The target is an ABM domain-containing protein from the Bacteroidota/Chlorobiota group.

Target sequence: MGKVVFSIRYEVLEDKLEDYFDVIRELKNIIDAEELEDYKVYKVHGKKNQFAELYTFASQEAYDNFDDDPDERVDILMSKLSDLLKPGTSEYLTLKEI

Starting nanobody (VHH) sequence: QVQLVESGGGSVQAGGSLRLSCAASGSISSFMVMAWFRQAPGKGREGVAVIVLGGLYGDAVKGRFTISQDNAKNTLYLQMNSLKPEDTAMYYCAAGSWLEMLLFGNPNIKPKYWGQGTQVTVSS

This is the structural model for those sequences.
């Protein structure tokens, strides 16, 4: 049973990049869920102002059974993050390790 | 407790448009994220769109549907353009946490709150 990676890619508004990095720094410190093995954020190489968040689940079972309890701090940060993005640029892929 | 009530469903010919609404009532938390799901006859439930990160959409509807929400976060909308017979389904409004709802493409996801659904029928 291989890992599952849920990835979200988007473009950040150019004048909001500093705010974006601050939000991501805070999210990296507080995102924690039992089924979630790892949370990483990457700049997309060769694409201006584009970033990808990768959520890693240790198995298909962990992904299938993910059941997150609400966390006000995460929800506030995710709401802020949404305001920093260029509209219509968010896309996701679910990747399964072979 | 949160109650979700969908409206705006109906019958339309292919190429047409519909606008769905979901009214949320009760103790609506600012932490709740709303989304649209659908289920066609004889098929499993499918995530359509979620109101996070400027909107995330399933591949089948990307470019045709637009999710939006009013400022008070009491009403979720789905603007459905260029409708196809394959879009025929019962459409459900759902609400849950941010991390849970990010995974709206996971067919096993179980948001905390669901509406009763509104039927959309697209004839060729």
């Amino acid at each position: 049973m291989g890992k599952v990676v849920f990835s979200i890619r988007y473009e950040v508004l150019e004048d909001k990049l500093e705010d974006y990095f601050d939000v991501i720094r805070e999210l990296k410190n507080i995102i924690d869920a039992e089924e979630l093995e790892d949370y990483k954020v990457y700049k997309v190489h060769g694409k201006k102002n584009q970033f990808a968040e990768l959520y890693t689940f240790a198995s298909q079972e962990a992904y299938d059974n993910f059941d997150d309890d609400p966390d006000e701090r995460v929800d506030i940060l995710m709401s802020k993050l949404s305001d920093l993005l260029k509209p219509g640029t968010s896309e996701y892929l679910t990747l399964k390790e072979i | 407790q949160v109650q979700l009530v969908e409206s705006g469903g109906g019958s339309v010919q292919a190429g047409g448009s519909l606008r769905l609404s979901c009214a949320a009532s009760g103790s609506i938390s600012s932490f709740m994220v709303m989304a649209w799901f659908r289920q066609a006859p004889g098929k499993g439930r499918e995530g359509v769109a979620v109101i996070v990160l400027g909107g995330l959409y399933g591949d089948a509807v990307k470019g045709r549907f637009t999710i939006s929400q009013d400022n008070a976060k009491n009403t979720l909308y789905l603007q459905m353009n260029s409708l196809k017979p394959e879009d025929t389904a019962m459409y459900y409004c759902a609400a849950g946490s941010w991390l849970e709802m990010l995974l709206f493409g996971n067919p096993n996801i179980k948001p905390k709150y669901w509406g009763q659904g509104t039927q959309v029928t697209v004839s060729s």

All structures and effects on binding described here are computed rather than measured.

## Variant 1: Asn106Gly

After Asn106Gly, the binder is predicted to hold the target more loosely than the starting design, which remains the running best. In CDR3, Asn106 rests against target Tyr63 and hydrogen-bonds to its backbone. Glycine has no side chain to make this bond and only grazes Tyr63, which probably explains the decline. Binder Asn108 gains contact with target Asp64, but binder Ser97 and Leu99 lose their packing against target Pro70 and Tyr55, respectively.

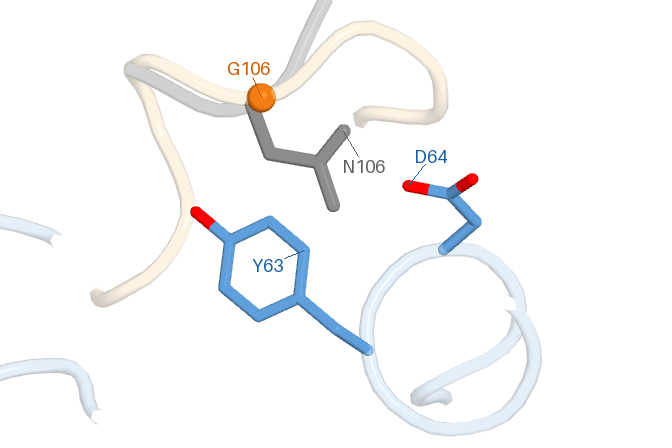
Asn106Gly, with the old residue in gray, the new one in orange, and target Tyr63 and Asp64 in blue. Throughout, dashed lines are the polar contacts of just the one model drawn; only those that persist from model to model count as bonds in the text.

## Variant 2: Ser97Asn

With Ser97Asn, the binder is expected to bind much as before, and the running best is unchanged. Ser97 in CDR3 hydrogen-bonds to Asp68 and lies against Pro70, both in a target loop. Asparagine keeps the Pro70 contact but lacks the hydrogen bond in this model, at no evident cost.

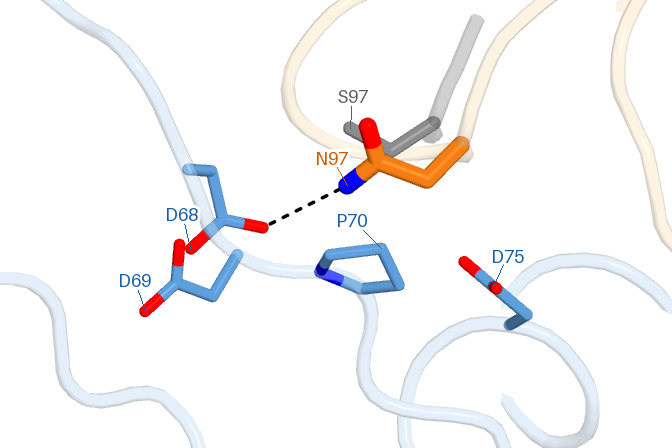
Ser97Asn beside target Asp68, Asp69, Pro70 and Asp75.

## Variant 3: Asn106Met

Once Asn106Met is in the sequence, predicted affinity is lower, and the mutation is dropped. Methionine still leans on target Tyr63, but its side chain cannot donate a hydrogen bond to the backbone there. A new contact between binder Leu53 and target Tyr10 does not compensate. Packing alone therefore seems insufficient at position 106.

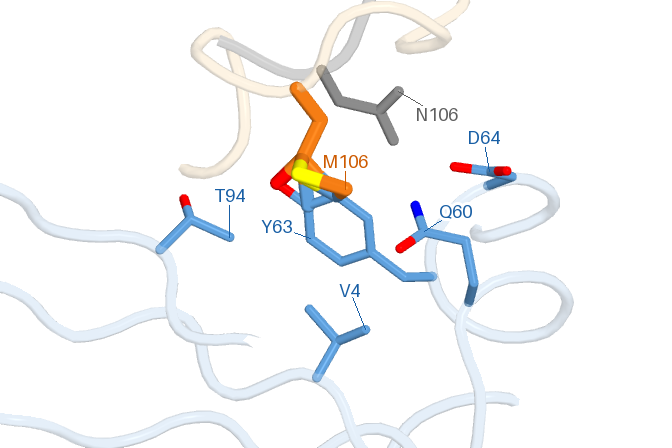
Asn106Met with target Val4, Gln60, Tyr63, Asp64 and Thr94.

## Variant 4: Gly55Ile

In the Gly55Ile variant, interaction with the target is predicted to be favoured, and this design becomes the running best. Gly55 in CDR2 only brushes target Ser90, and isoleucine makes no persistent contact with the target. Binder Leu53 loses its backbone hydrogen bond to target Ser82, while binder Leu56 and Leu99 lose contact with target Ser90 and Phe66, respectively. The contacts do not explain the gain, although replacing a flexible glycine with a β-branched residue might stiffen the loop.

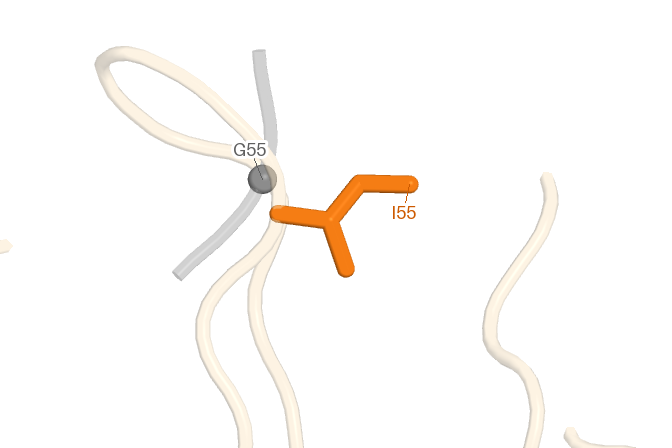
Gly55Ile, with no target residue near enough to be drawn.

## Variant 5: Gly54Tyr

The Gly54Tyr variant is expected to bind far less tightly than the running best and is set aside. Gly54 in CDR2 has only marginal contact with target Ser82, Leu85 and Ser90. Tyrosine packs against target Ile8 and Leu85, but the adjacent binder Leu53 loses those same partners and its backbone hydrogen bond to target Ser90. The ring appears to displace its neighbour. Added contacts from binder Leu99 to target Phe66 and from binder Asn108 to target Asp64 do not offset this.

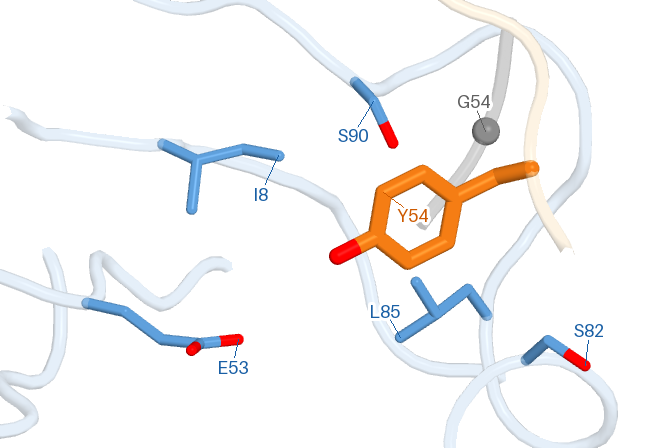
Gly54Tyr among target Ile8, Glu53, Ser82, Leu85 and Ser90.

## Variant 6: Asn108Ser

After Asn108Ser, the modelled binder holds the target about as tightly as the running best does, so Asn108 stays. This CDR3 asparagine scarcely reaches target Asp64, whereas serine settles against it. The closer contact seems to add little, and either polar side chain is tolerated.

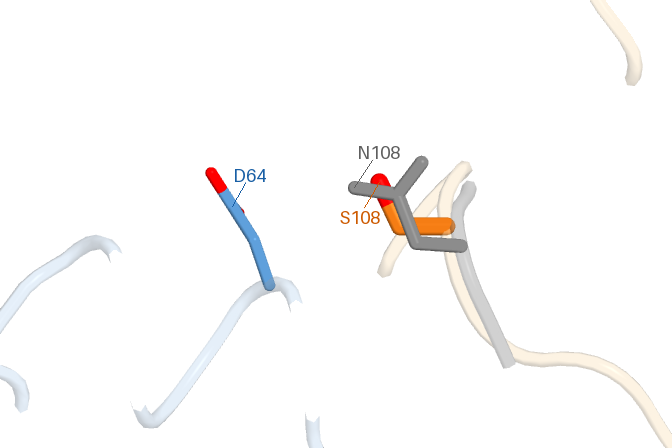
Asn108Ser next to target Asp64.

## Variant 7: Leu103Tyr

With Leu103Tyr, the binder is predicted to bind far less avidly, and leucine is retained. Leu103 in CDR3 sits in an aromatic cluster formed by target Phe6, Phe57 and Phe66. Tyrosine keeps only Phe66, which binder Leu99 now also touches. A longer, rigid side chain ending in a hydroxyl probably fits this nonpolar site poorly.

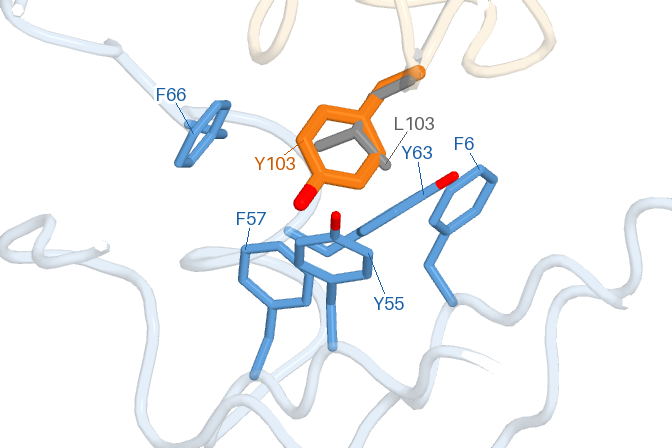
Leu103Tyr with target Phe6, Tyr55, Phe57, Tyr63 and Phe66.

## Variant 8: Leu99Asn

Once Leu99Asn is in the sequence, computed affinity is much lower, and the running best stands. Leu99 in CDR3 contacts target Tyr55, Asp68 and Val74. Asparagine contacts target Phe66 and Asp68, and the binder shifts on the target. Binder Ser97 loses its hydrogen bond to target Asp68, and CDR2 rearranges its contacts, with Leu53 no longer packing against target Ser82 and Leu85. Because leucine and asparagine are similar in size, the likely cause is a polar amide placed in a largely hydrophobic site.

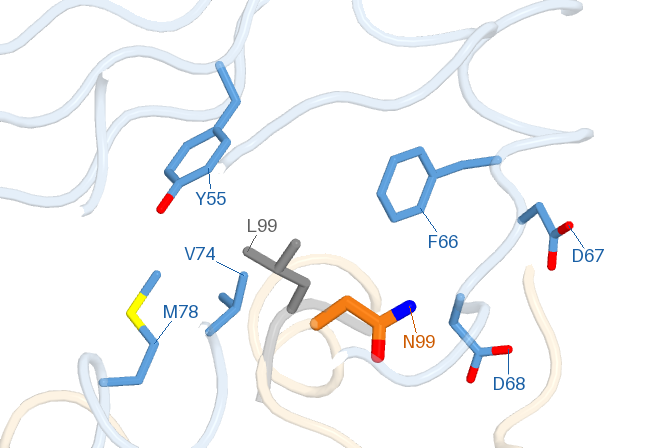
Leu99Asn with target Tyr55, Phe66, Asp67, Asp68, Val74 and Met78.

## Variant 9: Asn106Trp

In the Asn106Trp variant, interaction is predicted to be strongly disfavoured, and the mutation is not kept. The variant cannot be placed reliably on the target, so what becomes of the hydrogen bond and packing at target Tyr63 is unknown. The indole may be too bulky for the site, but there are no contacts to confirm this.

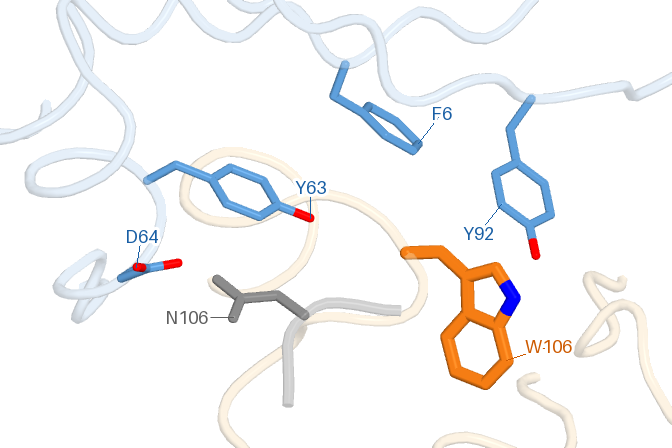
Asn106Trp laid onto the pose of the running best, with target Phe6, Tyr63, Asp64 and Tyr92.

## Variant 10: Asn106Thr

The Asn106Thr variant is expected to bind less tightly than the running best and is discarded. Threonine stays against target Tyr63 but loses the hydrogen bond to its backbone, perhaps because the branched side chain orients its hydroxyl poorly. Binder Pro107 gains contact with target Asp64 and binder Asn108 hydrogen-bonds to target Asn65, without making up the difference.

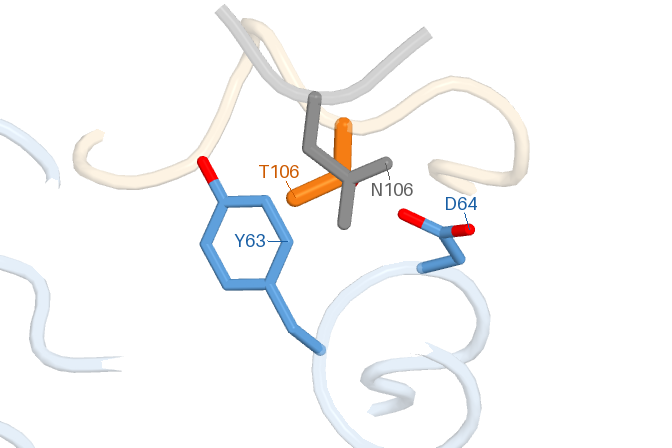
Asn106Thr beside target Tyr63 and Asp64.

## Variant 11: Ser97Asn

After Ser97Asn, now made alongside Ile55, the binder is predicted to hold the target more tightly than the running best does, and the mutation is carried forward. This time asparagine preserves the hydrogen bond to target Asp68 and gives up the contact with target Pro70, the reverse of variant 2. Its amide may meet the carboxylate more favourably in this background. The two outcomes suggest that a mutation's effect can depend on a residue in another loop.

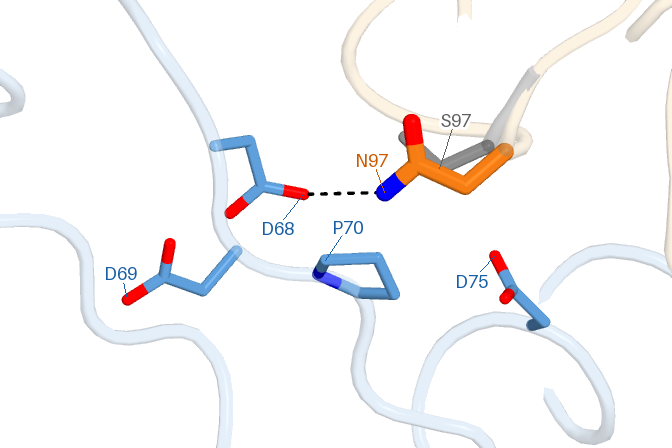
Ser97Asn in the Ile55 background, with target Asp68, Asp69, Pro70 and Asp75.

## Variant 12: Leu53Phe

With Leu53Phe, the binder is expected to bind less avidly, so Leu53 stays. This CDR2 leucine packs against target Ile8, Met78, Leu81, Ser82 and Leu85, and its backbone hydrogen-bonds to target Ser90. Phenylalanine retains all of these and adds a backbone hydrogen bond to target Tyr92. The contacts do not account for the decline, though the larger ring may strain the fit.

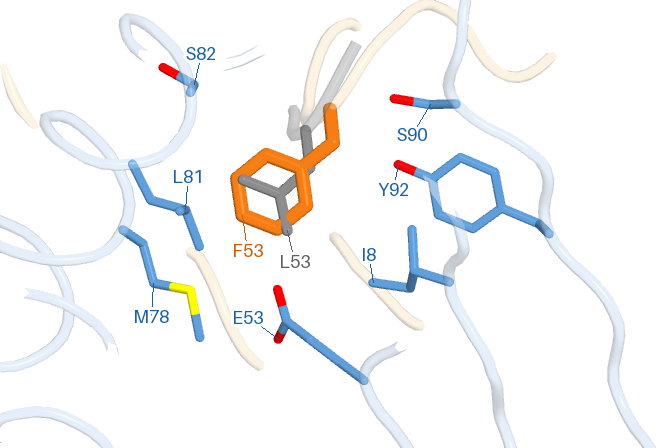
Leu53Phe among target Ile8, Glu53, Met78, Leu81, Ser82, Ser90 and Tyr92.

## Variant 13: Asn106Ser

Once Asn106Ser is in the sequence, predicted affinity is essentially unchanged, and Asn106 is retained. Serine reproduces the packing and hydrogen bonding at target Tyr63 and also bonds to the backbone of target Asp64. Nearby, binder Pro107 meets Asp64, and binder Asn108 hydrogen-bonds to target Asp64 and Asn65. Set against glycine, methionine and threonine, this result supports the idea that position 106 needs a hydrogen bond to the target backbone.

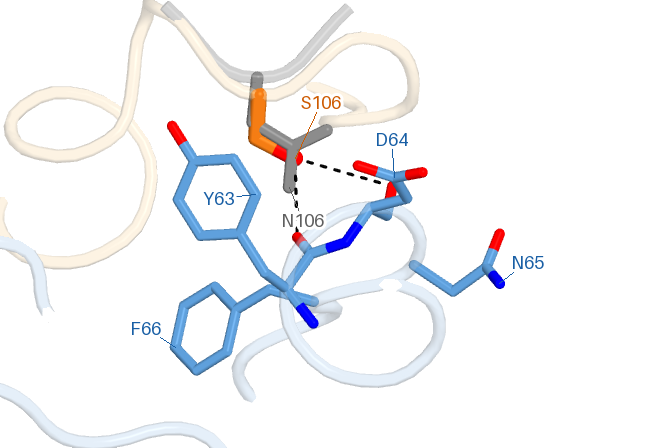
Asn106Ser with target Tyr63, Asp64, Asn65 and Phe66.

## Variant 14: Phe31Asp

In the Phe31Asp variant, the modelled interaction is largely unaffected, and the mutation is not adopted. Phe31 in CDR1 lies along a target helix at Asp75, Ile76 and Ser79. Aspartate keeps only the Asp75 contact and brings a negative charge close to target Glu72. That so drastic a change is tolerated suggests that the phenyl ring contributes little overall.

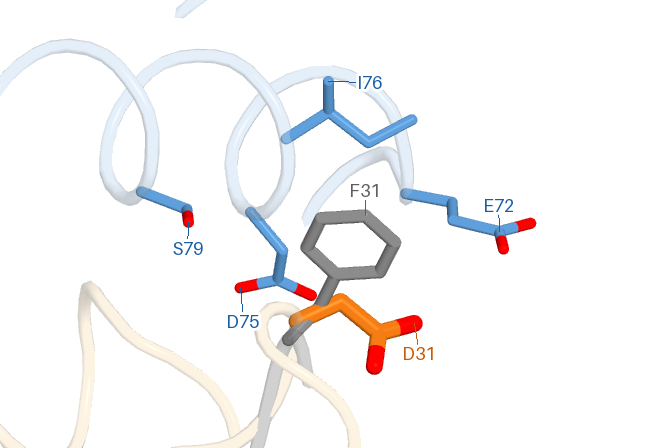
Phe31Asp beside target Glu72, Asp75, Ile76 and Ser79.

## Variant 15: Phe31Leu

The Phe31Leu variant is predicted to bind more tightly than the running best and takes its place. Leucine keeps target Asp75 and Ile76 and trades Ser79 for Glu72 on the same helix. Elsewhere, binder Leu102 gains contact with target Met78, and binder Leu53 loses target Leu85. A smaller aliphatic side chain may follow the helix surface better than the ring does, without the charge repulsion that aspartate brings.

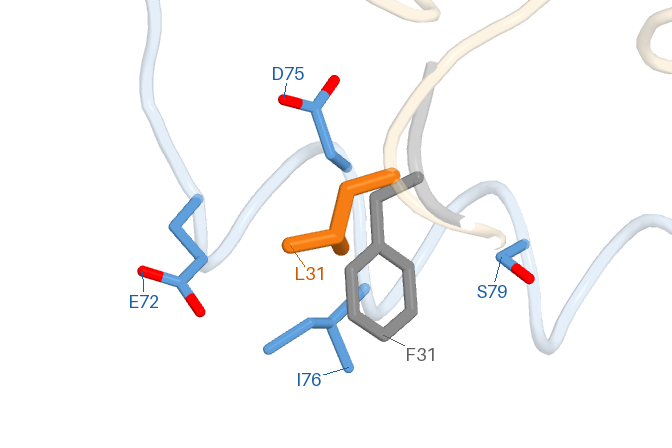
Phe31Leu beside target Glu72, Asp75, Ile76 and Ser79.

## Variant 16: Leu102Ile

After Leu102Ile, the binder is expected to hold the target more loosely than the running best does, and the mutation is dropped. Leu102 in CDR3 bridges target Phe6 and Tyr55 on the strands and Met78 on the helix. Isoleucine exchanges Met78 for target Ile8, while binder Leu53 and Leu99 pick up target Leu85 and Val74, respectively. Since both isomers are hydrophobic, the difference probably lies in shape, with leucine better able to reach the helix.

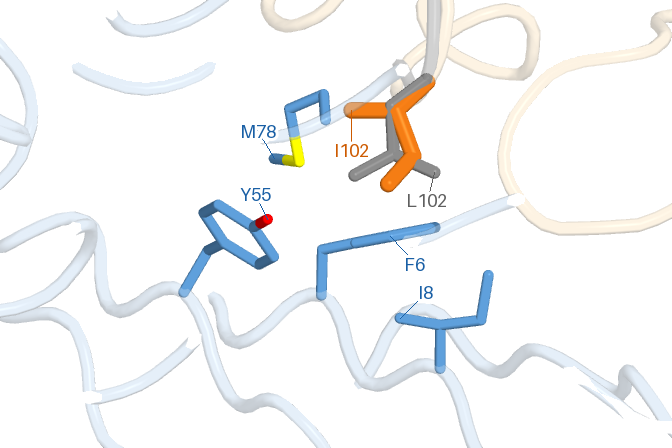
Leu102Ile with target Phe6, Ile8, Tyr55 and Met78.

## Variant 17: Asn106Lys

With Asn106Lys, the binder is predicted to bind about as before, leaving the running best in place. Lysine lies against target Tyr63 and Phe66 and hydrogen-bonds to the backbone of Phe66 instead of Tyr63, which may be an adequate substitute. Other changes are mixed. Binder Asn97 meets target Asp75, and binder Glu100 bonds to the backbone of target Asp68 but approaches the like-charged Asp67. Binder Asn108 loses a hydrogen bond to the backbone of target Asp64.

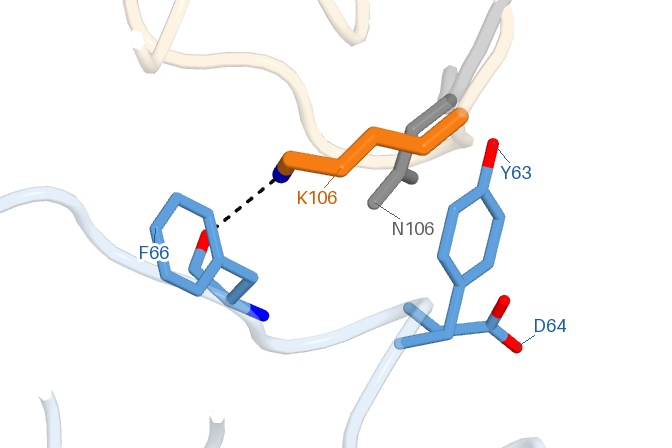
Asn106Lys with target Tyr63, Asp64 and Phe66.

## Variant 18: Trp98Tyr

Once Trp98Tyr is in the sequence, computed affinity is about the same, and Trp98 stays. This CDR3 tryptophan covers Asp75, Met78, Ser79 and Ser82 on the target helix, and its backbone hydrogen-bonds to Asp75. Tyrosine preserves all but the Ser82 contact, although binder Leu102 loses target Met78. The smaller aromatic ring seems to cover enough of the helix.

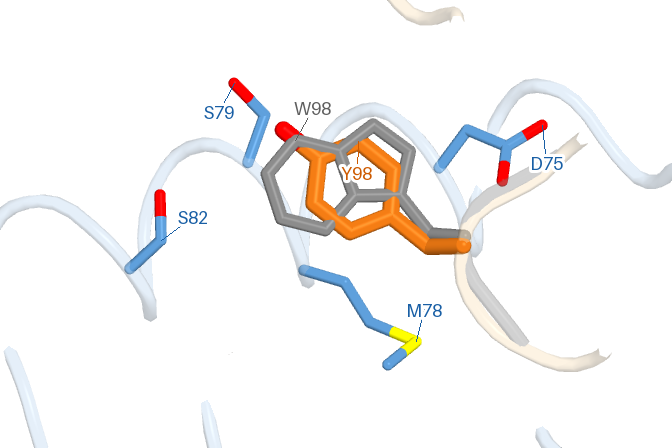
Trp98Tyr with target Asp75, Met78, Ser79 and Ser82.

## Variant 19: Asp59Met

In the Asp59Met variant, interaction is predicted to be essentially unaffected, and the mutation is not kept. At this CDR2 position, aspartate and methionine alike make only glancing contact with target Tyr92. The site is probably too peripheral for the loss of charge to matter.

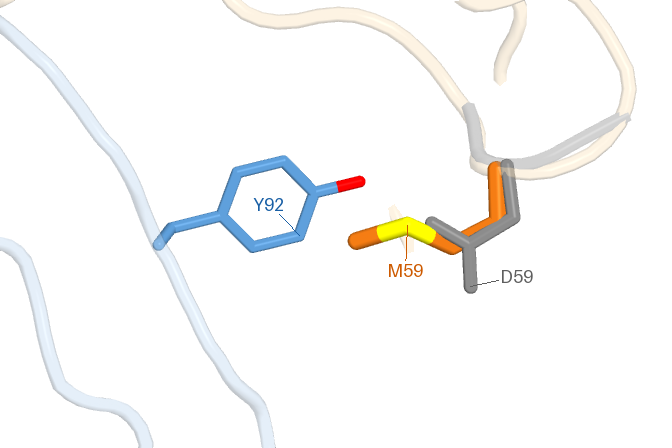
Asp59Met near target Tyr92.

## Final design

The overall best design is Phe31Leu/Gly55Ile/Ser97Asn. It is predicted to bind far better than the starting design, and its interface is modelled with confidence.

Final sequence: QVQLVESGGGSVQAGGSLRLSCAASGSISSLMVMAWFRQAPGKGREGVAVIVLGILYGDAVKGRFTISQDNAKNTLYLQMNSLKPEDTAMYYCAAGNWLEMLLFGNPNIKPKYWGQGTQVTVSS

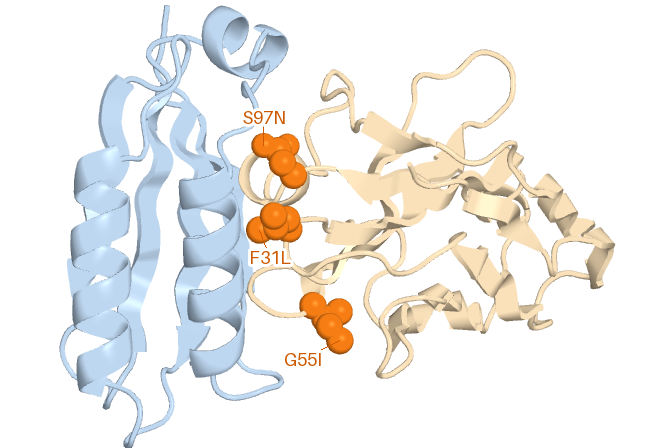
The final complex, with the target in pale blue, the binder in pale orange and the side chains of Phe31Leu/Gly55Ile/Ser97Asn as orange spheres.

## What the predictions favour

The predictions favour a core of binder leucines set against the target's nonpolar strand and helix surfaces. Leu53 meets target Ile8, Met78 and Leu81, while Leu99, Leu102 and Leu103 together cover target Phe6, Tyr55, Phe57 and Phe66. Binder Leu56, Tyr57 and Phe104 engage target Tyr92, although no variant tests them. Along the target helix, the models prefer leucine at binder position 31 and accept tryptophan or tyrosine at 98.

Around this core, they favour asparagine at binder position 97, hydrogen-bonded to target Asp68, in combination with isoleucine at 55, which appears to act indirectly. Binder position 106 does best with a side chain that hydrogen-bonds to the target backbone between Tyr63 and Phe66, as asparagine, serine and lysine do. Binder positions 59 and 108 tolerate the substitutions tried.

The binder changes predicted to weaken binding, and so best avoided, are aromatic rings at 53, 54 or 103, a polar amide at 99, isoleucine at 102, and residues at 106 that are as bulky as tryptophan or fail to bond to the target backbone.